Q: The target is the glyoxalase-like domain-containing protein from Alcanivorax hongdengensis.

Target sequence: MTMTDPAPGAVIFASDPARLASFYADLLTLTTVYREADKVVLSGEGLAITVLALPPSVAQNLTFASPPRRRDRLPMKLILPVASLALARERAPLLGGGMDPASSEWQAGNFRACDGFDPEGNVVQFREPLGKMP

Starting minibinder: SLSEEEKQEYLQDAIIALYGIIHAAGYDYLKMKKEEFFEVLRPAVRELVRNYGSPLSEEELYQMAKEFLEKFEFPGN

Modelled complex:
């Protein structure tokens, strides 16, 4: 299956879809392939992220600190690839999110990982492939 | 148990999750009328609590979510 197989992905529900989509597009080097006020679709190699708006009245009544509180009481965490944990750690706060300190990094067989969060507090585990040189 | 502040923080997270559950069930919440939405809200709360876990009971979460949402105009109305 080639052109008809969808990439695996995630749907993220957002108060500010444009801001949230920009975070993922920049940090993960994804291309915006669809953009409307209530929906942004990002695509990259082997990954698709759809960001959907909450109703405006709901979005206007949700508040986010800067940096936001992590929404870690929910039973879900995204796992997303980055080219470099060090670069993502530098960039994520500039985009409204963040990453845990480098001392929190851990390693498994073929990747190094560290948790972080997007501008609306969604928890993400970022993974850098091992053996790749920048 | 959670403080009132912690319950309000959880409620905000849960509201977003509930919209996700309703969307996954096939509803276009941006086009729903208030009455239609609240008919599916309680089952969505039940799914969140039973299948994904919650520090609040089904009834407490439902009442808090209903109180938060019922004052808003709905896009479908």
């Amino acid at each position: 299956m080639t052109m008809t197989d969808p990439a695996p992905g995630a749907v993220i529900f957002a108060s500010d879809p444009a801001r949230l989509a920009s975070f993922y597009a920049d940090l993960l080097t994804l291309t915006t392939v669809y953009r409307e006020a209530d929906k942004v679709v990002l695509s990259g190699e082997g990954l698709a992220i759809t960001v959907l708006a909450l109703p405006p009245s709901v979005a206007q009544n949700l508040t986010f600190a800067s940096p936001p509180r992590r929404r870690d009481r929910l039973p879900m965490k995204l796992i997303l690839p980055v080219a470099s944990l060090a670069l993502a750690r530098e960039r994520a706060p500039l985009l409204g999110g963040g990453m845990d300190p480098a001392s929190s990094e851990w390693q498994a067989g073929n990747f190094r990982a560290c948790d972080g969060f997007d501008p609306e507090g969604n928890v993400v585990q970022f993974r850098e492939p091992l053996g790749k040189m920048p | 148990s959670l403080s009132e502040e912690e319950k309000q923080e959880y409620l905000q997270d849960a509201i977003i999750a509930l919209y996700g559950i309703i969307h996954a069930a096939g509803y276009d919440y941006l086009k729903m009328k208030k009455e239609e939405f609240f008919e599916v809200l309680r089952p969505a709360v039940r799914e969140l609590v039973r299948n994904y876990g919650s520090p609040l009971s089904e009834e407490e979460l439902y009442q808090m979510a209903k109180e938060f949402l019922e004052k808003f105009e709905f896009p479908g109305n």

A: All structures and effects described here are computed predictions, not measurements, and real binding may differ.

Q: What does G20L do? The binder's Gly20, in helix 1, only grazes the target's Phe13.

A: Predicted binding is weaker, so the starting design remains the lead. Leu20 packs on the target's Phe13, as does binder Tyr19 now, but binder Ile16 loses that ring, Tyr29 loses target Leu54, and Glu6 loses its salt bridge to target Arg73. The added bulk probably displaces its neighbors.

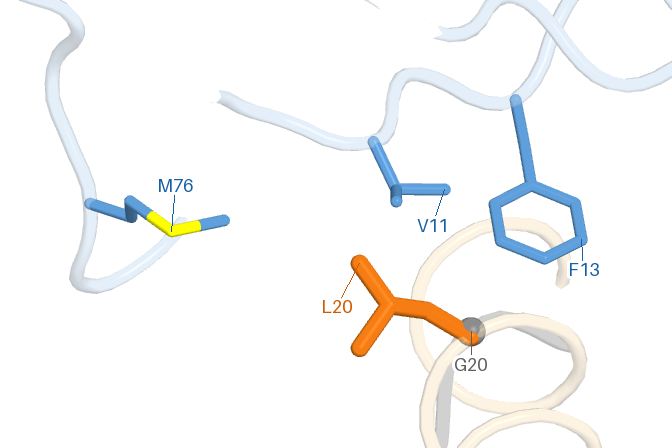
G20L beside target Val11, Phe13 and Met76, with the old residue in gray, the new side chain in orange and the target's residues in blue. Only one of the repeated predictions is pictured each time, with dashes for its possible hydrogen bonds; the text goes by what most predictions agree on, which may be fewer bonds.

Q: And F72V? The binder's Phe72 lies in a loop, against target Ser57, Val58 and Asn61.

A: Predicted binding is improved, and this becomes the current lead. Val72 touches the same residues, and binder Phe68 gains target Leu62, although the binder's Glu6 and Ile16 lose target Arg73 and Phe13, respectively. Replacing the ring with an aliphatic side chain may let this region settle better against the target's helix.

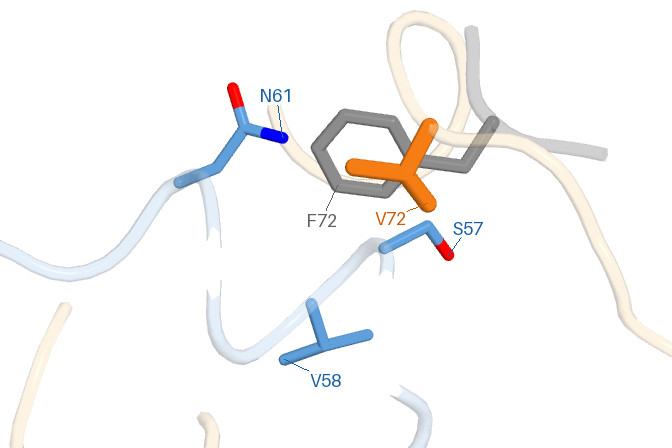
F72V with target Ser57, Val58 and Asn61.

Q: In binder helix 1, Asp13 forms a salt bridge with target Arg69 and packs on Arg71 and Leu74. How does D13S fare?

A: It is inferior by the score. Ser13 hydrogen-bonds to target Arg71 and still touches Leu74, but cannot form a salt bridge. Binder Glu9 shifts its own bridge from target Arg73 to Arg69, giving up its backbone hydrogen bond and packing there. Binder Ile16 gains target Phe13 and Phe64, which apparently cannot offset removing a negative charge from this arginine-rich loop.

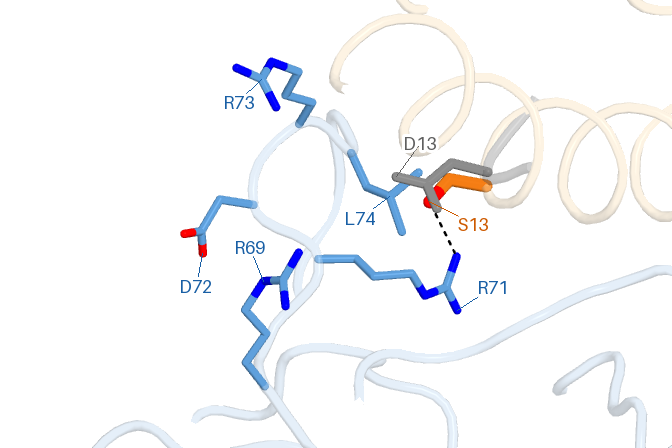
D13S with target Arg69, Arg71, Asp72, Arg73 and Leu74.

Q: One helical turn away, binder Glu9 packs on target Arg69, makes a backbone hydrogen bond with it and forms a salt bridge with Arg73. What about E9H?

A: This substitution is predicted to weaken binding. His9 keeps the Arg69 contacts without the Arg73 bridge, while binder Asp13 gains a bridge to target Arg71 and loses Leu74. The rigid ring may fit awkwardly among the arginines, though the contacts do not settle the cause.

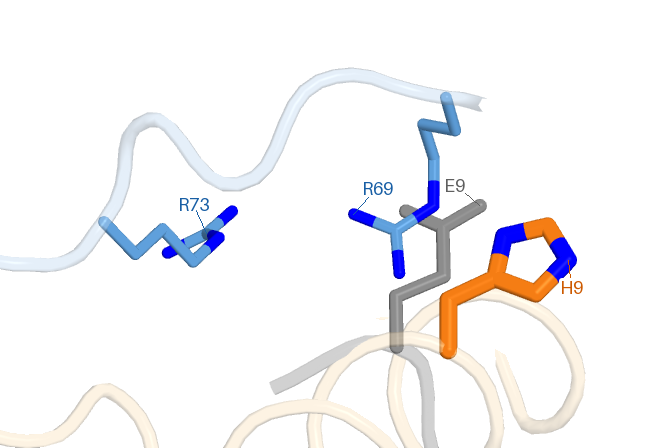
E9H with target Arg69 and Arg73.

Q: The next step is L69R. The binder's Leu69, in helix 3, makes only marginal contact with target Val58.

A: Predicted binding is reduced. Arg69 of the binder packs on Val58, binder Glu9 swaps its salt bridge from target Arg73 to target Arg69, and binder Asp13 gains one with Arg71. These contacts do not explain the decline; perhaps leucine supports the binder's own fold better.

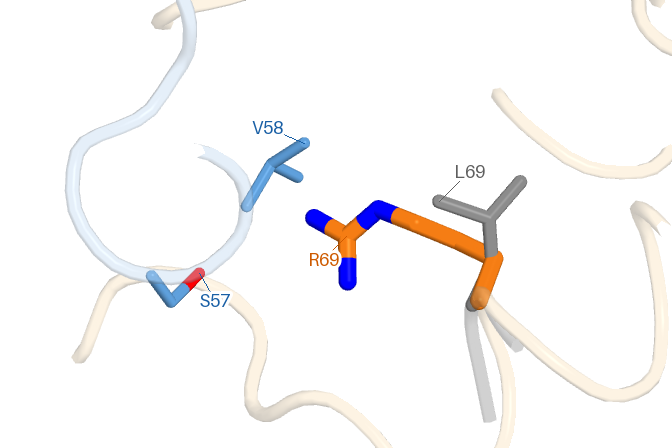
L69R with target Ser57 and Val58.

Q: Binder Gln12, in helix 1, rests on target Leu62 and Thr63 and hydrogen-bonds to the Thr63 backbone. What follows from Q12D?

A: Predicted binding is stronger, and Q12D joins F72V in the current lead. Asp12 keeps the Leu62 contact and the bond to the Thr63 backbone, and adds another hydrogen bond to Thr63. Binder Asp13 now packs on target Arg73 and bonds to its backbone. The short carboxylate seems well placed to accept hydrogen bonds, and its charge may suit the nearby arginines.

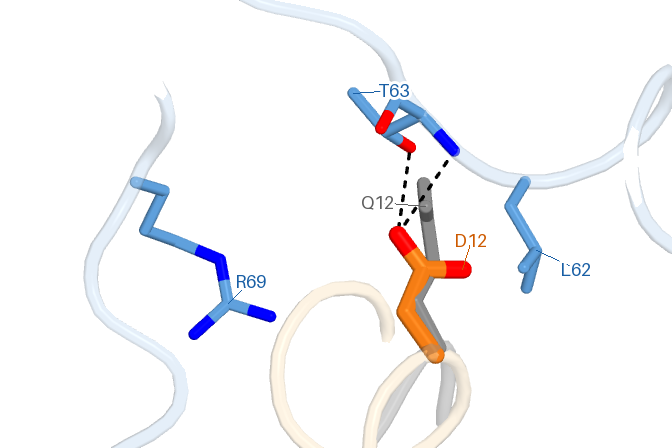
Q12D with target Leu62, Thr63 and Arg69.

Q: How about Y29L? From a binder loop, Tyr29 packs on target Phe13, Ala53, Leu54 and Pro55, and hydrogen-bonds to the Ala53 backbone.

A: Predicted binding is far weaker. Leu29 only brushes the target's Phe13 and Pro55. Leucine is hydrophobic, but it probably lacks the reach to fill this site, and it has no hydroxyl to offer the backbone.

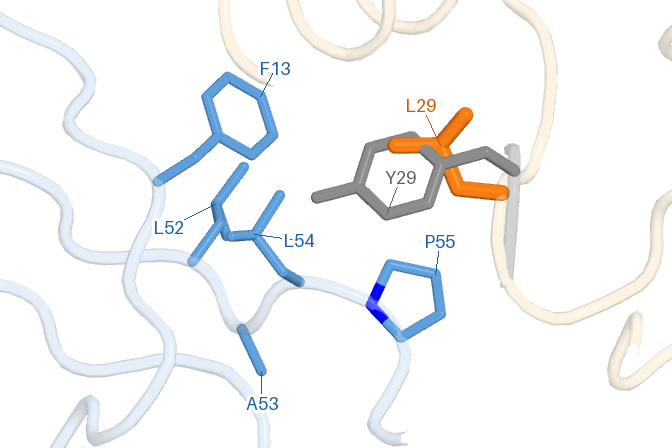
Y29L with target Phe13, Leu52, Ala53, Leu54 and Pro55.

Q: Binder Ile15, in helix 1, leans on target Leu62. Does I15L make a difference?

A: It is inferior by the score. Leu15 scarcely reaches Leu62. The two side chains are isomers, so the likely cause is shape: isoleucine branches closer to the backbone, which seems to place its bulk where the target can meet it.

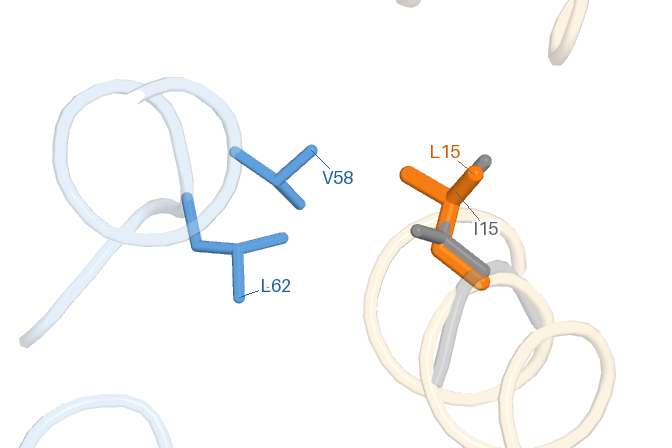
I15L with target Val58 and Leu62.

Q: In the current lead, binder Val72 contacts target Ser57, Val58 and Asn61. What happens with V72L?

A: Predicted binding is essentially unchanged, and valine stays. Leu72 covers the same residues, although binder Ile15 loses target Leu62 and binder Phe68 loses Val58 and Leu62. The position appears to accept either aliphatic side chain, so these neighboring contacts can evidently shift without a clear penalty.

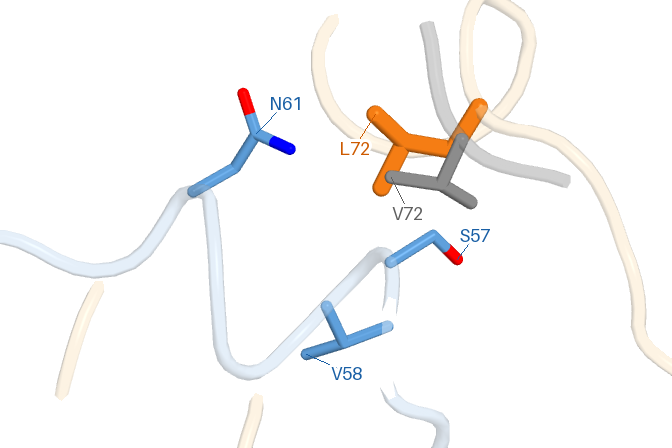
V72L with target Ser57, Val58 and Asn61.

Q: What of E9L? Binder Glu9 still has its packing and backbone hydrogen bond with target Arg69, and its salt bridge with Arg73.

A: The variant is about level by the score, so Glu9 is retained. Leu9 loses both polar interactions but packs on both arginines, whose long stems offer nonpolar surface. That packing may compensate, which suggests that lost charge alone does not account for the histidine result.

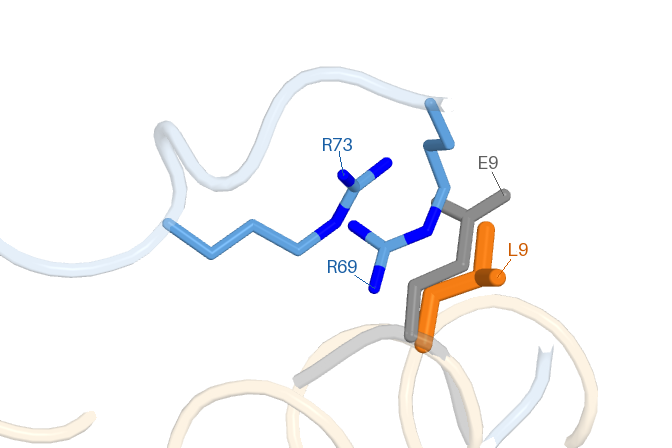
E9L with target Arg69 and Arg73.

Q: Y29W replaces the binder tyrosine that lies against target Phe13 and Ala53 through Pro55 and bonds to the Ala53 backbone. What is the result?

A: It is predicted to weaken binding greatly. Trp29 packs only on Pro55, and the hydrogen bond is gone. Binder Leu30 also loses target Asp38 and Pro55, and binder Val72 loses Asn61. An aromatic ring is apparently not enough, since the larger indole seems unable to sit where tyrosine does.

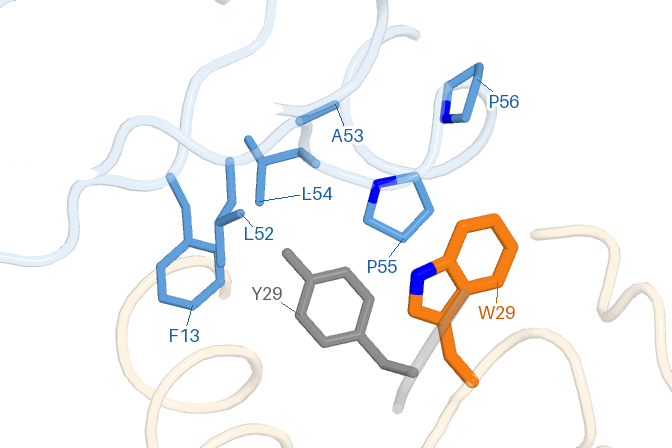
Y29W with target Phe13, Leu52, Ala53, Leu54, Pro55 and Pro56.

Q: The binder's Tyr52, in helix 2, has just a glancing contact with target Pro75. What does Y52D do?

A: It is far inferior by the score. The complex cannot be placed with confidence, so there are no reliable new contacts to describe. Such a faint contact hardly explains the loss. Aspartate is charged and a poor helix former, and may disturb the binder's own packing.

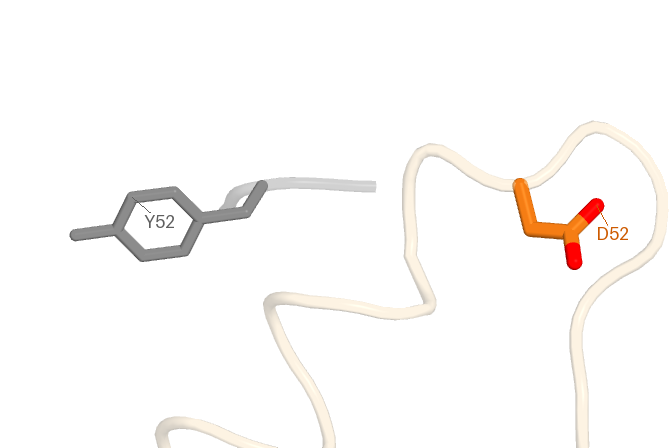
Y52D laid onto the earlier design's pose, with no target residue near enough to be drawn.

Q: Binder Tyr19 reaches from helix 1 to target Leu54, Pro55 and Val58. How does Y19L compare?

A: Predicted binding is sharply reduced. Leu19 keeps Pro55 and Val58 but misses Leu54, while binder Ile15 loses target Leu62 and binder Tyr29 loses its packing on Ala53. The broad ring probably spans this hydrophobic patch and helps seat the residues on either side.

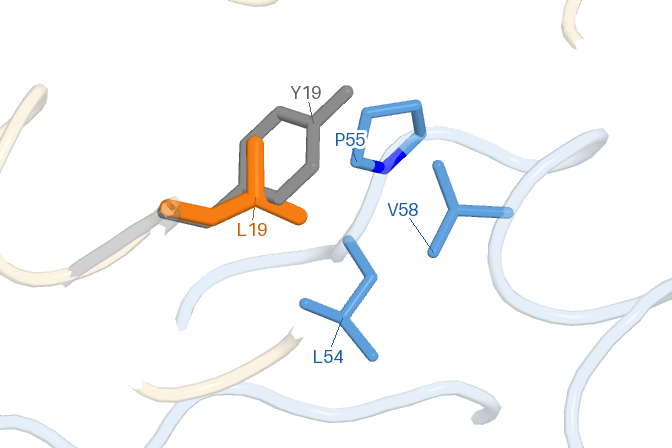
Y19L with target Leu54, Pro55 and Val58.

Q: F68Y adds a hydroxyl to binder Phe68, which packs from helix 3 on target Val58, Asn61 and Leu62. What is the effect?

A: Predicted binding is much weaker. Tyr68 retains only Asn61, binder Ile15 loses target Leu62, and binder Val72 loses Asn61. There may be neither room nor a partner for a hydroxyl here, forcing the ring away from the nonpolar side chains.

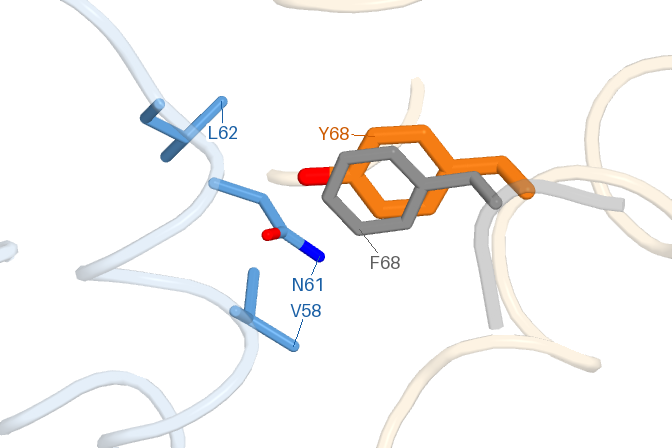
F68Y with target Val58, Asn61 and Leu62.

Q: And L30E, where the binder's loop residue Leu30 touches target Asp38 and Pro55?

A: This substitution is predicted to weaken binding. Glu30 only skims target Ala53, Leu54 and Pro55, and binder Tyr29 stops packing on Ala53. A carboxylate is probably repelled by Asp38 and makes a poor partner for the proline ring.

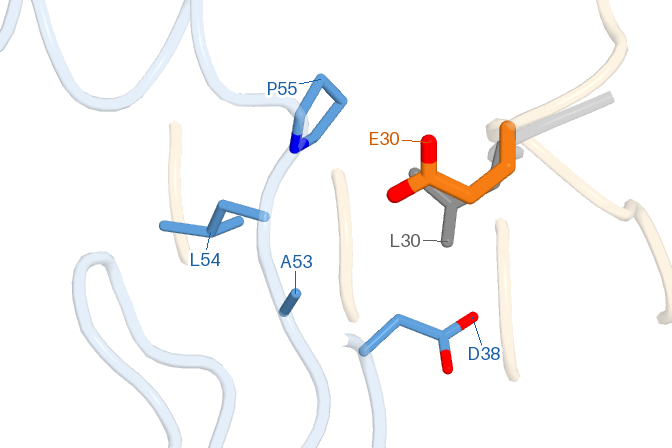
L30E with target Asp38, Ala53, Leu54 and Pro55.

Q: Y29M puts a flexible chain in place of binder Tyr29, with its Ala53 backbone bond and its packing on target Phe13, Ala53, Leu54 and Pro55. How does it fare?

A: By the score it is greatly inferior. Met29 has only a faint contact with Pro55. Leucine, tryptophan and methionine all lose the hydrogen bond and most of the packing, so the site seems to need tyrosine's shape and hydroxyl, though their contributions cannot be separated.

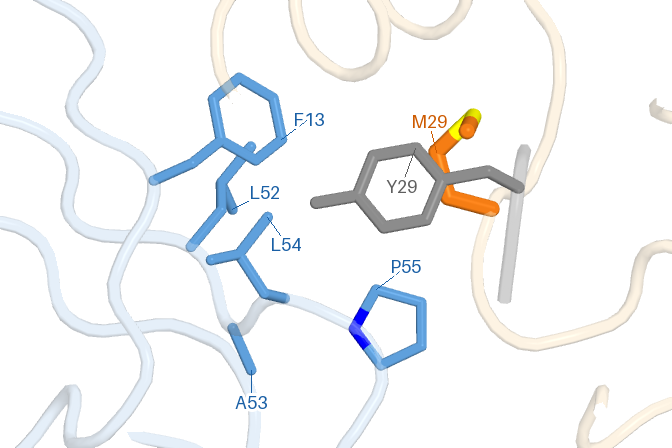
Y29M with target Phe13, Leu52, Ala53, Leu54 and Pro55.

Q: What about Y52L, at the binder tyrosine that grazes target Pro75?

A: Predicted binding is improved, making this the current lead. Leu52 touches Pro75 just as lightly, so the contacts do not explain the gain. Leucine is nonpolar and favors helices, and may support helix 2 where aspartate would unsettle it.

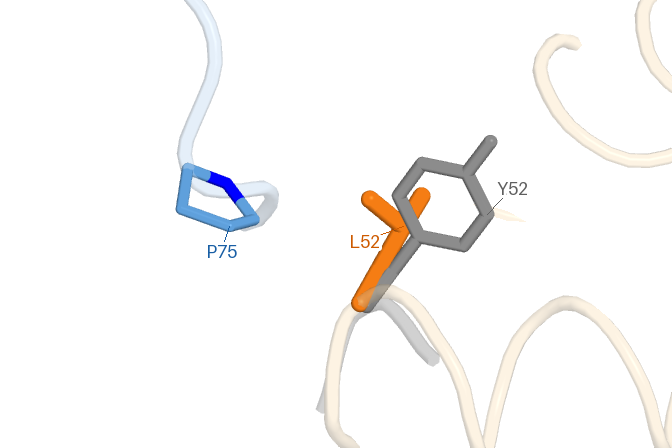
Y52L with target Pro75.

Q: Which design is best overall?

A: The one carrying Q12D+Y52L+F72V. It is far superior to the start by the score, and its interface is predicted with confidence.

Final sequence: SLSEEEKQEYLDDAIIALYGIIHAAGYDYLKMKKEEFFEVLRPAVRELVRNLGSPLSEEELYQMAKEFLEKVEFPGN

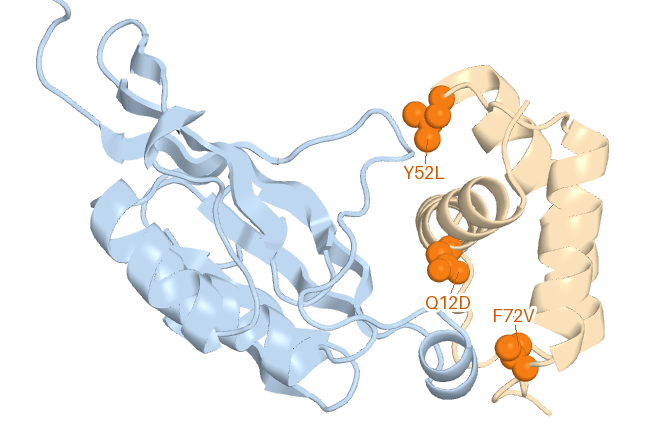
The whole final complex, with the target in pale blue, the binder in pale orange and the side chains that differ from the start as orange spheres.

Q: What does this target want from a binder?

A: The predictions favor a closely fitted hydrophobic surface over target Phe13 and the stretch from Ala53 to Leu62. On the binder, that means tyrosine at 29 for packing and a backbone hydrogen bond, tyrosine at 19 and phenylalanine at 68, supported by isoleucine at 15, leucine at 30 and valine or leucine at 72. Ile16 and His23 also pack on the target, but neither is varied here.

Toward target Thr63 and the arginine-rich loop, they favor aspartates at binder positions 12 and 13, while position 9 accepts glutamate or leucine. Leucine is preferred at 52, possibly for the binder's own structure.

The changes to avoid, according to the predictions, are leucine in place of Gly20, histidine at 9, charged residues at 30, 52 or 69 of the kinds tried, and even conservative-looking swaps at the aromatic positions 19, 29 and 68.